# Editing an antibody Fv against an MTH865 family protein

The surface covered by this antibody Fv combined exposed methionine, valine and isoleucine side chains with polar and charged neighbours, mostly on helices and a loop. It belonged to an MTH865 family protein from Euryarchaeota.

Target sequence: MGNIEEELREQFFEAFSPATYPISNQMDLVPTLPNGMSTRFESGDFSMTVIELSMRLSDKQDFPYETVEDLIEDLIDGMKEKGII

Starting binder: VH: EVQLQESGPSLVKPSQTLSLTCSVTGDSSNILFWSWIRKFPGNKLEYMGYIMFDGETNYHPSLKSRISITRDTSKNQYYLQLNSVTTEDTATYYCASGDGGVWGAGTTVTVSS VL: DIVLTQSPATLSVTPGDSVSLSCRASQSVGDDLHWYQQKSHESPRLLIKYATTLVSGIPSRFSGSGSGTDFTLSINSVETEDFGMYFCQQDLNLQYTFGGGTKLEIK

Backbone model:
Amino acid sequence: MGNIEEELREQFFEAFSPATYPISNQMDLVPTLPNGMSTRFESGDFSMTVIELSMRLSDKQDFPYETVEDLIEDLIDGMKEKGII
Amino acid sequence: EVQLQESGPSLVKPSQTLSLTCSVTGDSSNILFWSWIRKFPGNKLEYMGYIMFDGETNYHPSLKSRISITRDTSKNQYYLQLNSVTTEDTATYYCASGDGGVWGAGTTVTVSS
Amino acid sequence: DIVLTQSPATLSVTPGDSVSLSCRASQSVGDDLHWYQQKSHESPRLLIKYATTLVSGIPSRFSGSGSGTDFTLSINSVETEDFGMYFCQQDLNLQYTFGGGTKLEIK
């Protein structure tokens, strides 16, 4: 049985690793996303776009991020704190 | 602190195009999209549509044939255009940040002969 | 379109009363339901986001509850400054709609 967290980490890495780091704000991520702010992450019943995640997690992100790994860790931690996963 | 202000005509004749401007001042670097909302007489609110910071738009289906939302990023301004207005378009028009946290003061537009 | 139905349309109360305002969605919106206040001659003001989260700066006498289709805004001990319109709004899949509003007025 797949772990939602593991599946999302993989998807986040694929989507966000092409950006040029360090990133200073969430708008820096958009040019390299497959579908811009409408890029969607899915695992089982979980489904959210980048803009939905950004709105829910705006108070849980601490830009700048020096690496994609730092960004992903804060995303996952924020989602857990908000009960999204 | 971000501030939004709507501007445009207060009176428009039926069949004409309503054009409004939302001017944004202050640090808006963390705002991803901008919305237009209107309030009819009788206190009904209607979400009209939004424009993303990257230019993508989404419109209420009932307005899709008549509405256009555009922007000028160099002026930090967002524009609403509503074609072929009728008296039923009489409302107070607001622009707002996408998360609903910041609203303009609103501008009342009357559509009348 | 997801239709939000607010009830009652008008609620007349005396300051100090506690009240509950209802919002029903025509289909499930999960917790993508938000509450706004609009006083006379003012712009809407966000009170509650995501059904239950109180916005910073909003008095704690306001609270939200519910999920799916059935949502409630509660005001514990209404103050004179609370009279005005209250709207629910949903944004499931960025498909935005507002409820018809509840007018809270002094009895």
């Amino acid at each position: 049985m797949g772990n939602i967290e593991e599946e999302l980490r993989e998807q986040f890495f694929e989507a966000f690793s092409p950006a040029t780091y360090p990133i200073s704000n969430q708008m820096d991520l958009v040019p390299t996303l497959p579908n811009g702010m409408s890029t969607r992450f899915e695992s089982g019943d979980f489904s959210m776009t980048v803009i939905e995640l950004s709105m829910r997690l705006s108070d849980k992100q601490d830009f700048p991020y020096e690496t994609v790994e730092d960004l992903i860790e804060d995303l996952i931690d924020g989602m857990k704190e908000k009960g999204i996963i | 602190e971000v501030q939004l202000q709507e501007s445009g005509p207060s009176l428009v004749k039926p069949s004409q195009t309503l054009s409004l401007t939302c001017s944004v001042t202050g640090d808006s670097s963390n705002i991803l999209f901008w919305s237009w909302i209107r309030k009819f007489p009788g206190n009904k609110l209607e979400y009209m549509g939004y424009i993303m910071f990257d230019g993508e738009t989404n419109y209420h289906p009932s307005l899709k044939s008549r509405i256009s939302i555009t922007r000028d990023t160099s002026k930090n301004q967002y524009y609403l255009q509503l074609n072929s207005v009728t008296t039923e378009d009489t409302a107070t028009y607001y622009c707002a940040s996408g998360d609903g946290g910041v609203w303009g003061a609103g501008t009342t537009v009357t559509v009348s002969s | 379109d997801i239709v939000l139905t607010q009830s009652p349309a008008t609620l007349s109360v005396t300051p100090g009363d506690s009240v509950s305002l209802s919002c029903r969605a025509s289909q499930s919106v999960g917790d993508d339901l938000h509450w706004y206040q609009q006083k006379s001659h003012e712009s809407p003001r966000l009170l509650i986001k995501y059904a239950t989260t109180l916005v910073s700066g909003i008095p704690s006498r306001f609270s939200g509850s519910g999920s799916g289709t059935d949502f409630t805004l509660s005001i514990n001990s209404v103050e004179t400054e609370d009279f005005g319109m209250y709207f629910c709004q949903q944004d499931l899949n960025l498909q935005y709609t507002f409820g018809g509003g509840t007018k809270l007025e002094i009895k």

All structures and outcomes here came from computation, not measurement. HC and LC denote the binder's heavy and light chains, each numbered sequentially. Each design was made from, and compared with, the best so far, called the reference.

In the starting model, HC Leu32, Phe33, Met52 and Phe53 covered a hydrophobic patch formed by target Met27, Val30, Met37, Ile51 and Met55. LC Leu94 also rested on Ile51, while target Arg56 lay against LC Tyr50 and formed salt bridges with LC Asp31 and Asp32.

## Design 1: HC p.Ser29Pro + HC p.Phe53Val

The predicted effect of HC p.Ser29Pro + HC p.Phe53Val was to leave target engagement comparable to the reference, which was retained. In CDR-H1, proline only grazed target Met27, as serine had. In CDR-H2, the smaller valine kept Met27 but gave up target Val30 and Met37, suggesting that the ring's wider reach was dispensable.

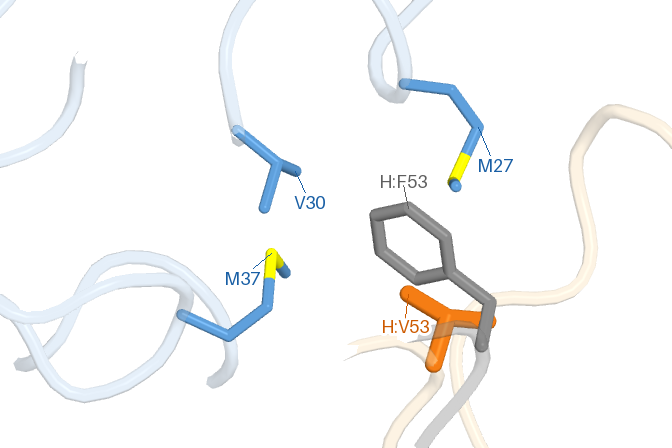
HC p.Phe53Val, with the old side chain gray, the new one orange, and target Met27, Val30 and Met37 blue. Dashes in these pictures mark polar contacts in a single prediction; a bond that most other predictions lack is treated as absent in the text.

## Design 2: HC p.Phe33Tyr + LC p.Leu94Val

The HC p.Phe33Tyr + LC p.Leu94Val variant, modelled with the target, was seemingly a weaker binder. HC Phe33 had covered target Ile51 and Met55, and LC Leu94 in CDR-L3 had shared Ile51. The variant could not be placed reliably. A hydroxyl on a nonpolar patch or the shorter reach of valine could have been responsible.

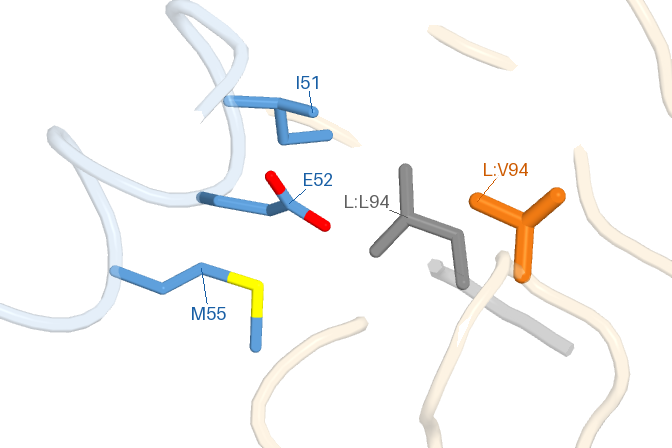
LC p.Leu94Val near target Ile51, Glu52 and Met55, with the variant laid onto the reference pose.

## Design 3: HC p.Leu32Tyr + HC p.Asp54Leu

With HC p.Leu32Tyr + HC p.Asp54Leu installed, the Fv was predicted to be an inferior binder. HC Leu32 had nestled against target Gln26, Met27 and Met37, while HC Asp54 had skimmed target Val30. The new arrangement was uncertain, so crowding by tyrosine and loss of the carboxylate both remained possible causes.

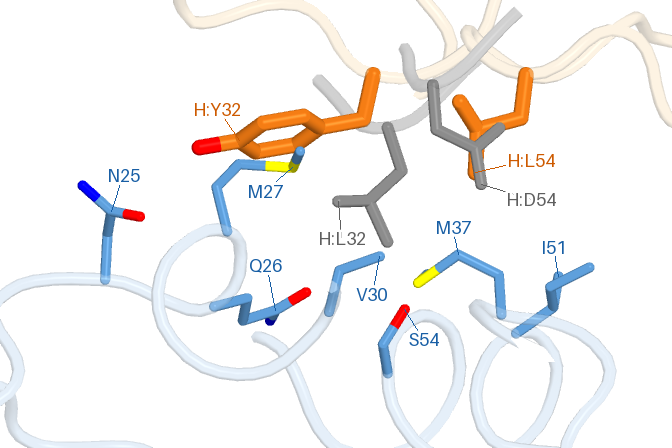
HC p.Leu32Tyr + HC p.Asp54Leu among target residues including Gln26, Met27, Val30 and Met37.

## Design 4: LC p.Tyr50Asp + LC p.Tyr96Met

Here is what LC p.Tyr50Asp + LC p.Tyr96Met did: it left predicted affinity about unchanged, and the reference stood. In CDR-L2, aspartate preserved tyrosine's packing against target Arg56 and added salt bridges to Arg56 and target Lys82. However, LC Asp31 lost its own bridge to Arg56, perhaps cancelling the gain. Either residue at LC 96 only brushed target Met55.

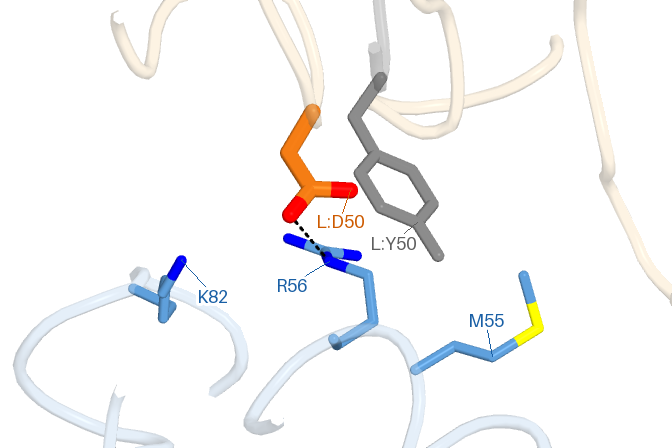
LC p.Tyr50Asp with target Met55, Arg56 and Lys82.

## Design 5: HC p.Phe53Lys

The effect of HC p.Phe53Lys was reduced predicted engagement relative to the reference. A flexible, charged side chain replaced the ring lying across target Met27, Val30 and Met37, and no dependable binding mode emerged. In this sequence background, lysine apparently could not make up for the ring's packing.

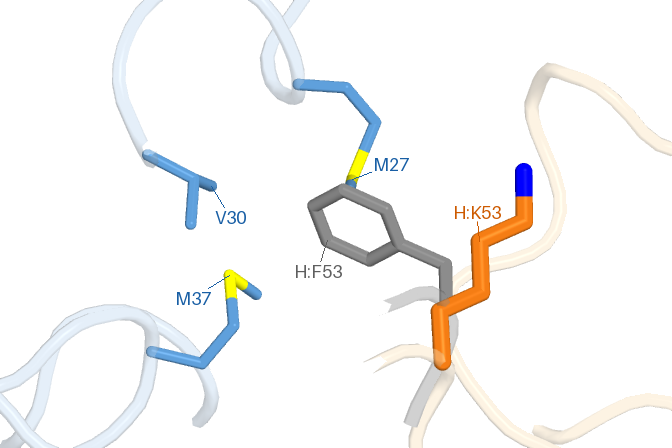
HC p.Phe53Lys with target Met27, Val30 and Met37.

## Design 6: HC p.Phe53Arg + LC p.Asp31Val

Modelled in complex, the HC p.Phe53Arg + LC p.Asp31Val variant appeared to bind more weakly. It put a charge where phenylalanine had met target Met27, Val30 and Met37, and removed a CDR-L1 carboxylate that had paired with target Arg56. Its placement was unresolved, and neither edit could be blamed alone.

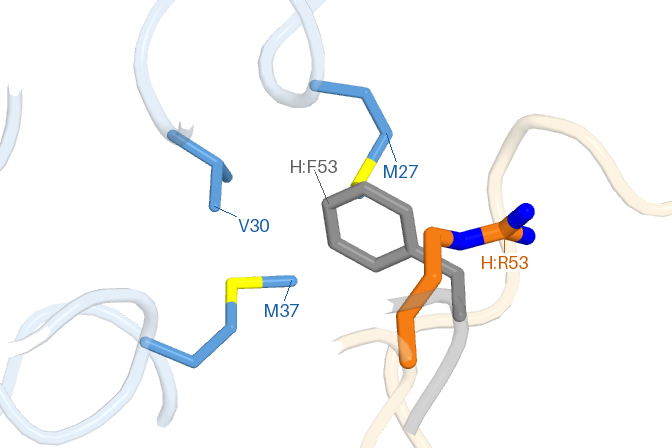
HC p.Phe53Arg beside target Met27, Val30 and Met37.

## Design 7: HC p.Ile31Met + LC p.Asp31Leu

Carrying HC p.Ile31Met + LC p.Asp31Leu, the Fv was expected to prove an inferior binder. HC Ile31 had scarcely reached target Met27, whereas LC Asp31 had formed a salt bridge to target Arg56 that leucine could not supply. That loss was a plausible cause, although the edits were not separated and the new contacts were uncertain.

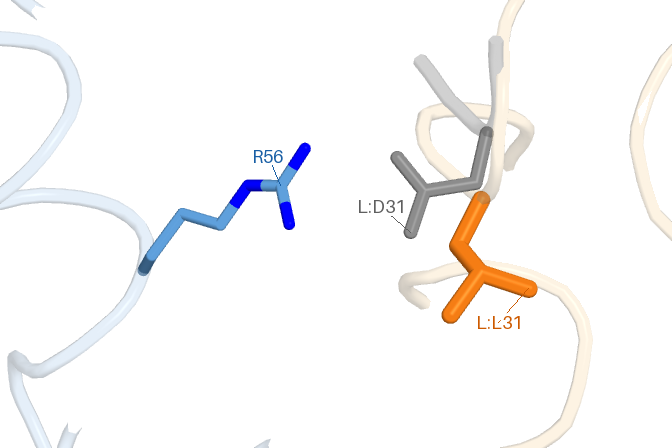
LC p.Asp31Leu beside target Arg56.

## Design 8: HC p.Phe33Tyr + LC p.Asp31Glu

Together, HC p.Phe33Tyr + LC p.Asp31Glu lowered predicted affinity. Glutamate kept the charge that had paired with target Arg56 but lengthened the side chain, and tyrosine again added a hydroxyl to the ring that had faced target Ile51 and Met55. Without a trustworthy model of the complex, either conservative change remained suspect.

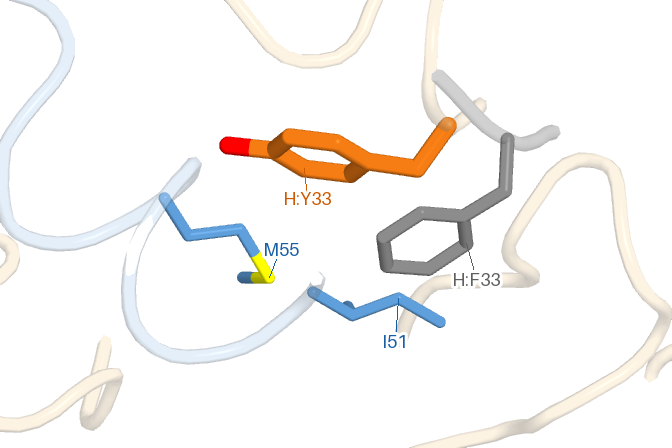
HC p.Phe33Tyr with target Ile51 and Met55.

## Design 9: HC p.Phe33Met + HC p.Met52Leu

The predicted effect of HC p.Phe33Met + HC p.Met52Leu was improved engagement, and this design became the reference. HC Met33 still covered target Ile51 and Met55, and HC Leu52 still met target Met37 and Ile51.

Elsewhere, HC Glu56 gained a hydrogen bond to target Ser38, LC Tyr50 gained one to the backbone of target Met55, and LC Asp32 packed against target Arg56. Reshaping the hydrophobic pair may have let the surrounding loops settle closer, though neither edit was tested alone.

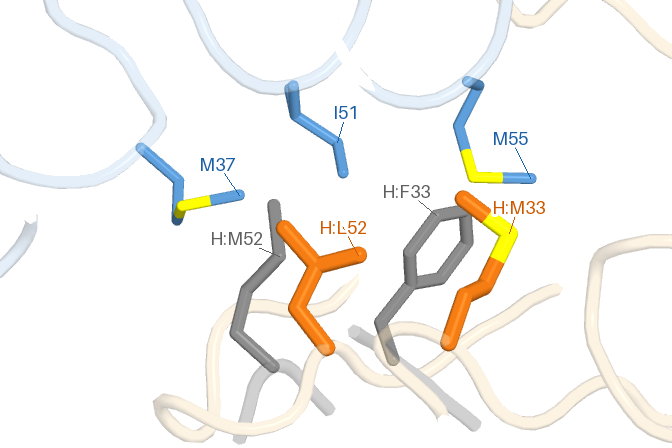
HC p.Phe33Met + HC p.Met52Leu with target Met37, Ile51 and Met55.

## Design 10: HC p.Gly101Glu + LC p.Leu92His

The HC p.Gly101Glu + LC p.Leu92His variant, as modelled, was seemingly a stronger binder, and both edits were carried forward. HC 101 in CDR-H3 made no persistent target contact before or after, and histidine lost leucine's glancing contact with target Arg56. LC Asp32 also lost its packing and salt bridge with Arg56, and LC Tyr50 its hydrogen bond to target Met55. The contacts did not explain the improvement.

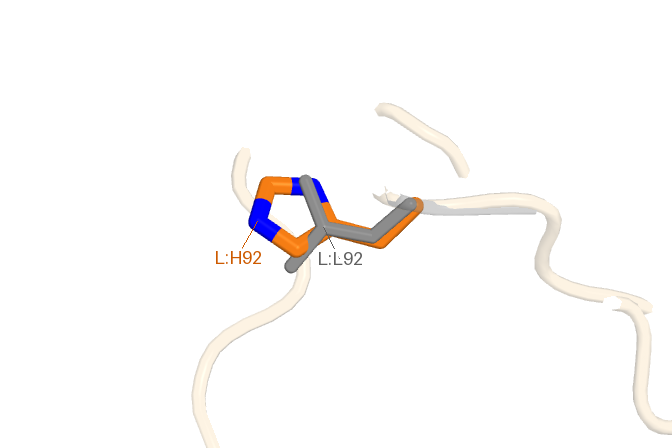
LC p.Leu92His, with the old binder laid onto the new pose and no target residue near enough to draw.

## Design 11: LC p.Tyr50Leu + LC p.Leu94Val

With LC p.Tyr50Leu + LC p.Leu94Val installed, the Fv was predicted to be a far inferior binder. In the reference, LC Tyr50 lay against target Arg56, and LC Leu94 now rested on target Glu52. The variant found no convincing placement. The smaller side chains may have fitted these sites poorly, but their separate costs were unknown.

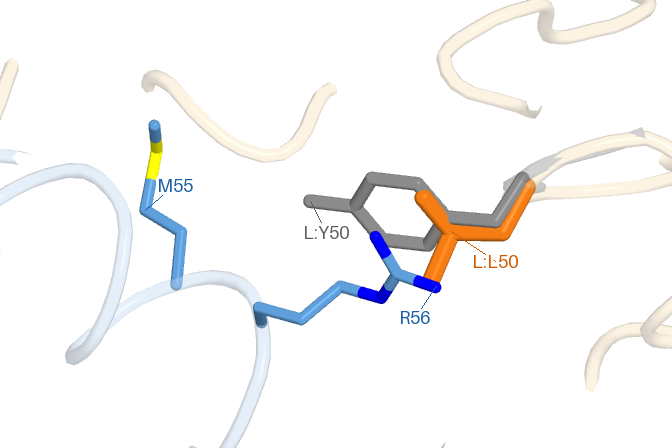
LC p.Tyr50Leu near target Met55 and Arg56, with the variant laid onto the reference pose.

## Design 12: LC p.Leu94Phe

Here is what LC p.Leu94Phe did: it sharply lowered predicted affinity. Phenylalanine kept leucine's contact with target Glu52 and also reached target Ile51, so the contacts alone did not account for the drop. This single edit suggested that the site was sensitive to shape, with a rigid ring fitting less well than leucine.

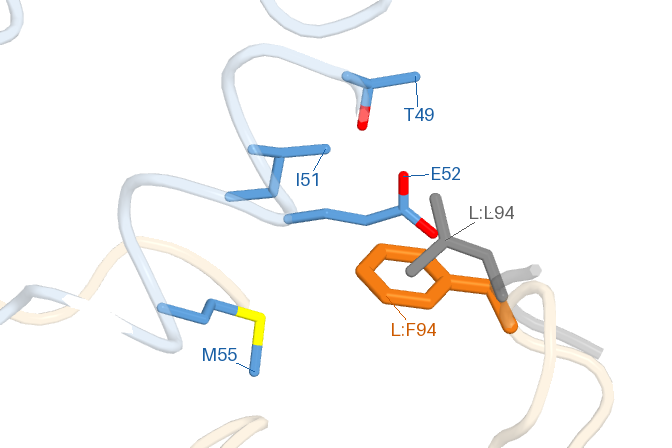
LC p.Leu94Phe with target Thr49, Ile51, Glu52 and Met55.

## Design 13: HC p.Leu32Trp + HC p.Gly98Ser

The computed effect of HC p.Leu32Trp + HC p.Gly98Ser was reduced engagement. Leucine had touched target Gln26 and Ile51, to which tryptophan added Met27, Met37, Ser54 and Met55. Serine lost glycine's faint contact with Met55.

The LC Asp32 salt bridge to target Arg56 returned, as did the LC Tyr50 hydrogen bond to target Met55 and LC Leu94 packing on target Ile51. Strain from the bulky indole, or lost glycine flexibility in CDR-H3, may have outweighed these additions.

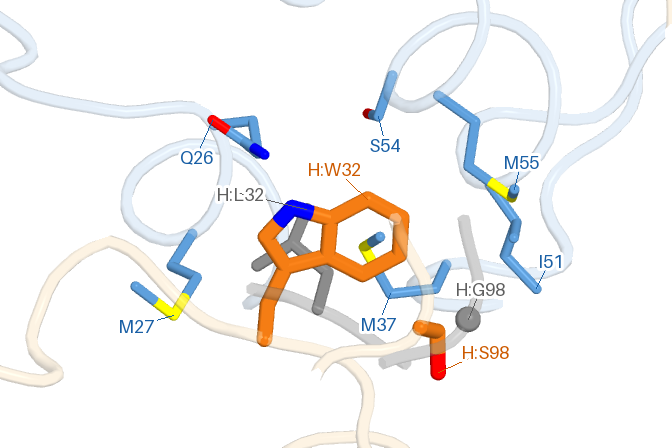
HC p.Leu32Trp + HC p.Gly98Ser with target Gln26, Met27, Met37, Ile51, Ser54 and Met55.

## Design 14: HC p.Asp54Ile + LC p.Tyr50Glu

The modelled HC p.Asp54Ile + LC p.Tyr50Glu variant seemed a much weaker binder. By this stage HC Asp54 packed against target Val30 and Met37 and hydrogen-bonded to the Met37 backbone, a bond that an isoleucine side chain could not make. Glutamate removed the ring beside target Arg56. Either loss may have mattered, as the variant could not be positioned with confidence.

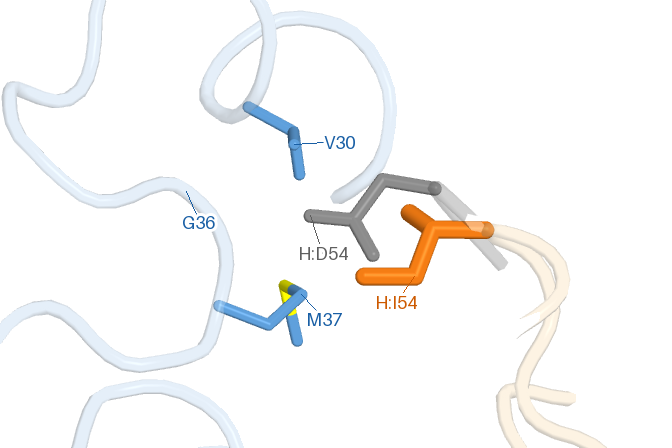
HC p.Asp54Ile with target Val30, Gly36 and Met37.

## Design 15: HC p.Phe53Leu + LC p.Tyr50Glu

With HC p.Phe53Leu + LC p.Tyr50Glu in place, the Fv was expected to be an inferior binder. Leucine held target Met27 but released Val30 and Met37. Glutamate traded tyrosine's packing for salt bridges to target Arg56 and Lys82. As in design 4, new charge pairs came without a net benefit, although the accompanying edit obscured their contribution.

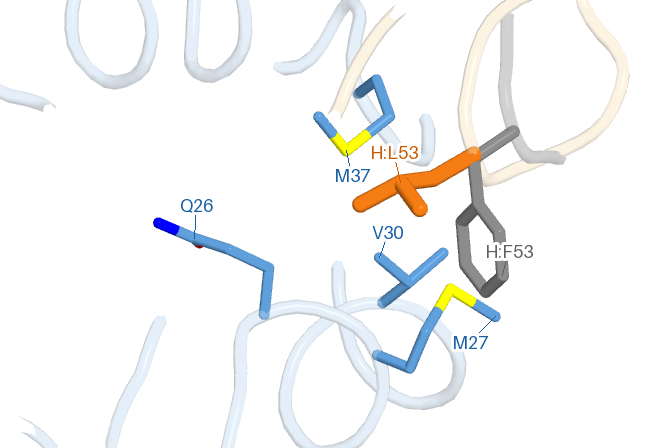
HC p.Phe53Leu with target Gln26, Met27, Val30 and Met37.

## Design 16: HC p.Phe53Lys

Applied to the current reference, HC p.Phe53Lys raised predicted affinity and was carried forward. Lysine retained packing on target Met27 while losing Val30 and Met37, which did not itself explain the gain.

The same edit had been unfavourable in design 5. Perhaps the edits adopted since then had secured CDR-H2 through neighbouring residues, freeing lysine to lay its hydrocarbon stem on Met27 and leave its charge in water.

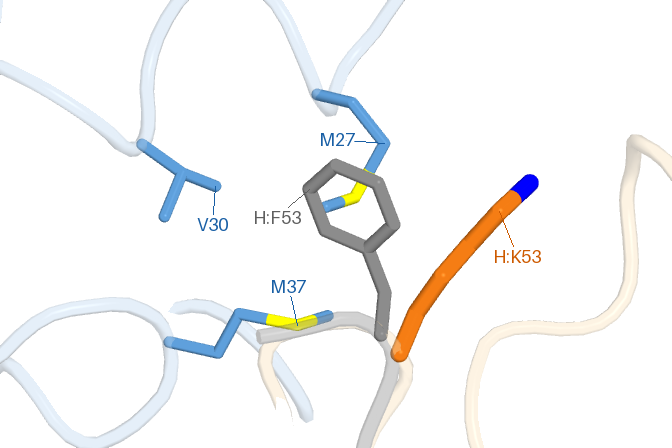
HC p.Phe53Lys beside target Met27, Val30 and Met37.

## Design 17: HC p.Ser29Asn + LC p.Asn93Gly

The predicted effect of HC p.Ser29Asn + LC p.Asn93Gly was greatly reduced engagement. Neither residue at HC 29 held a steady target contact. LC Asn93 had lightly touched target Arg40, Ser47 and Glu52, whereas glycine used its backbone to hydrogen-bond with target Arg56, and the binder sat differently. A more flexible CDR-L3 might have encouraged that shift, but the edit was not isolated.

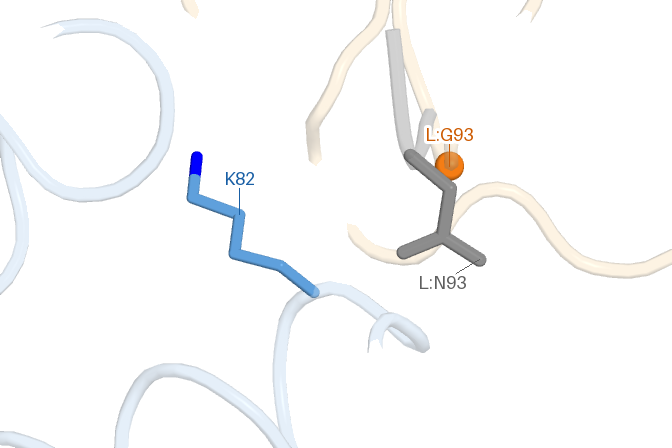
LC p.Asn93Gly with target Lys82, the old binder laid onto the new pose.

## The resulting binder

Design 16 was the best overall, with a confidently modelled interface and far better predicted binding than the start. It carried HC p.Phe33Met + HC p.Met52Leu + HC p.Phe53Lys + HC p.Gly101Glu + LC p.Leu92His.

Final binder: VH: EVQLQESGPSLVKPSQTLSLTCSVTGDSSNILMWSWIRKFPGNKLEYMGYILKDGETNYHPSLKSRISITRDTSKNQYYLQLNSVTTEDTATYYCASGDGEVWGAGTTVTVSS VL: DIVLTQSPATLSVTPGDSVSLSCRASQSVGDDLHWYQQKSHESPRLLIKYATTLVSGIPSRFSGSGSGTDFTLSINSVETEDFGMYFCQQDHNLQYTFGGGTKLEIK

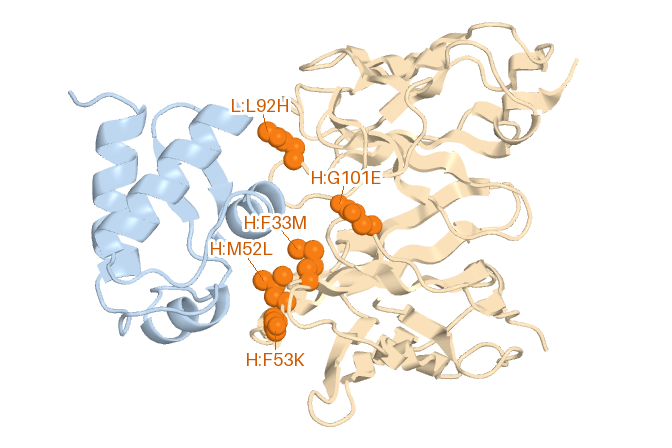
The final complex, with the target pale blue, the binder pale orange, and side chains that differ from the start as orange spheres.

## What this target wanted from a binder

The predictions favoured medium-sized nonpolar side chains over the hydrophobic patch: HC Leu32 and Leu52 on target Met37 and Ile51, and HC Met33 on target Met55. Beside them, HC Asp54 and Glu56 supplied hydrogen bonds to the target loop at Met37 and Ser38. At HC 53, lysine against target Met27 was preferred only once the other retained edits were present, including HC Glu101 and LC His92, which had no steady contacts.

On the light chain, the models favoured Asp31 for a salt bridge to target Arg56, the Tyr50 ring against that same arginine, and Leu94 against target Glu52.

The clearest change to avoid was phenylalanine at LC 94. Paired edits also cautioned against large aromatics at HC 32, tyrosine at HC 33, hydrophobic residues at HC 54, replacing LC Asp31, leucine or glutamate at LC 50, glycine at LC 93 and valine at LC 94. Overall, the predictions appeared to reward side chains that fitted with their neighbours more than side chains that simply added contacts.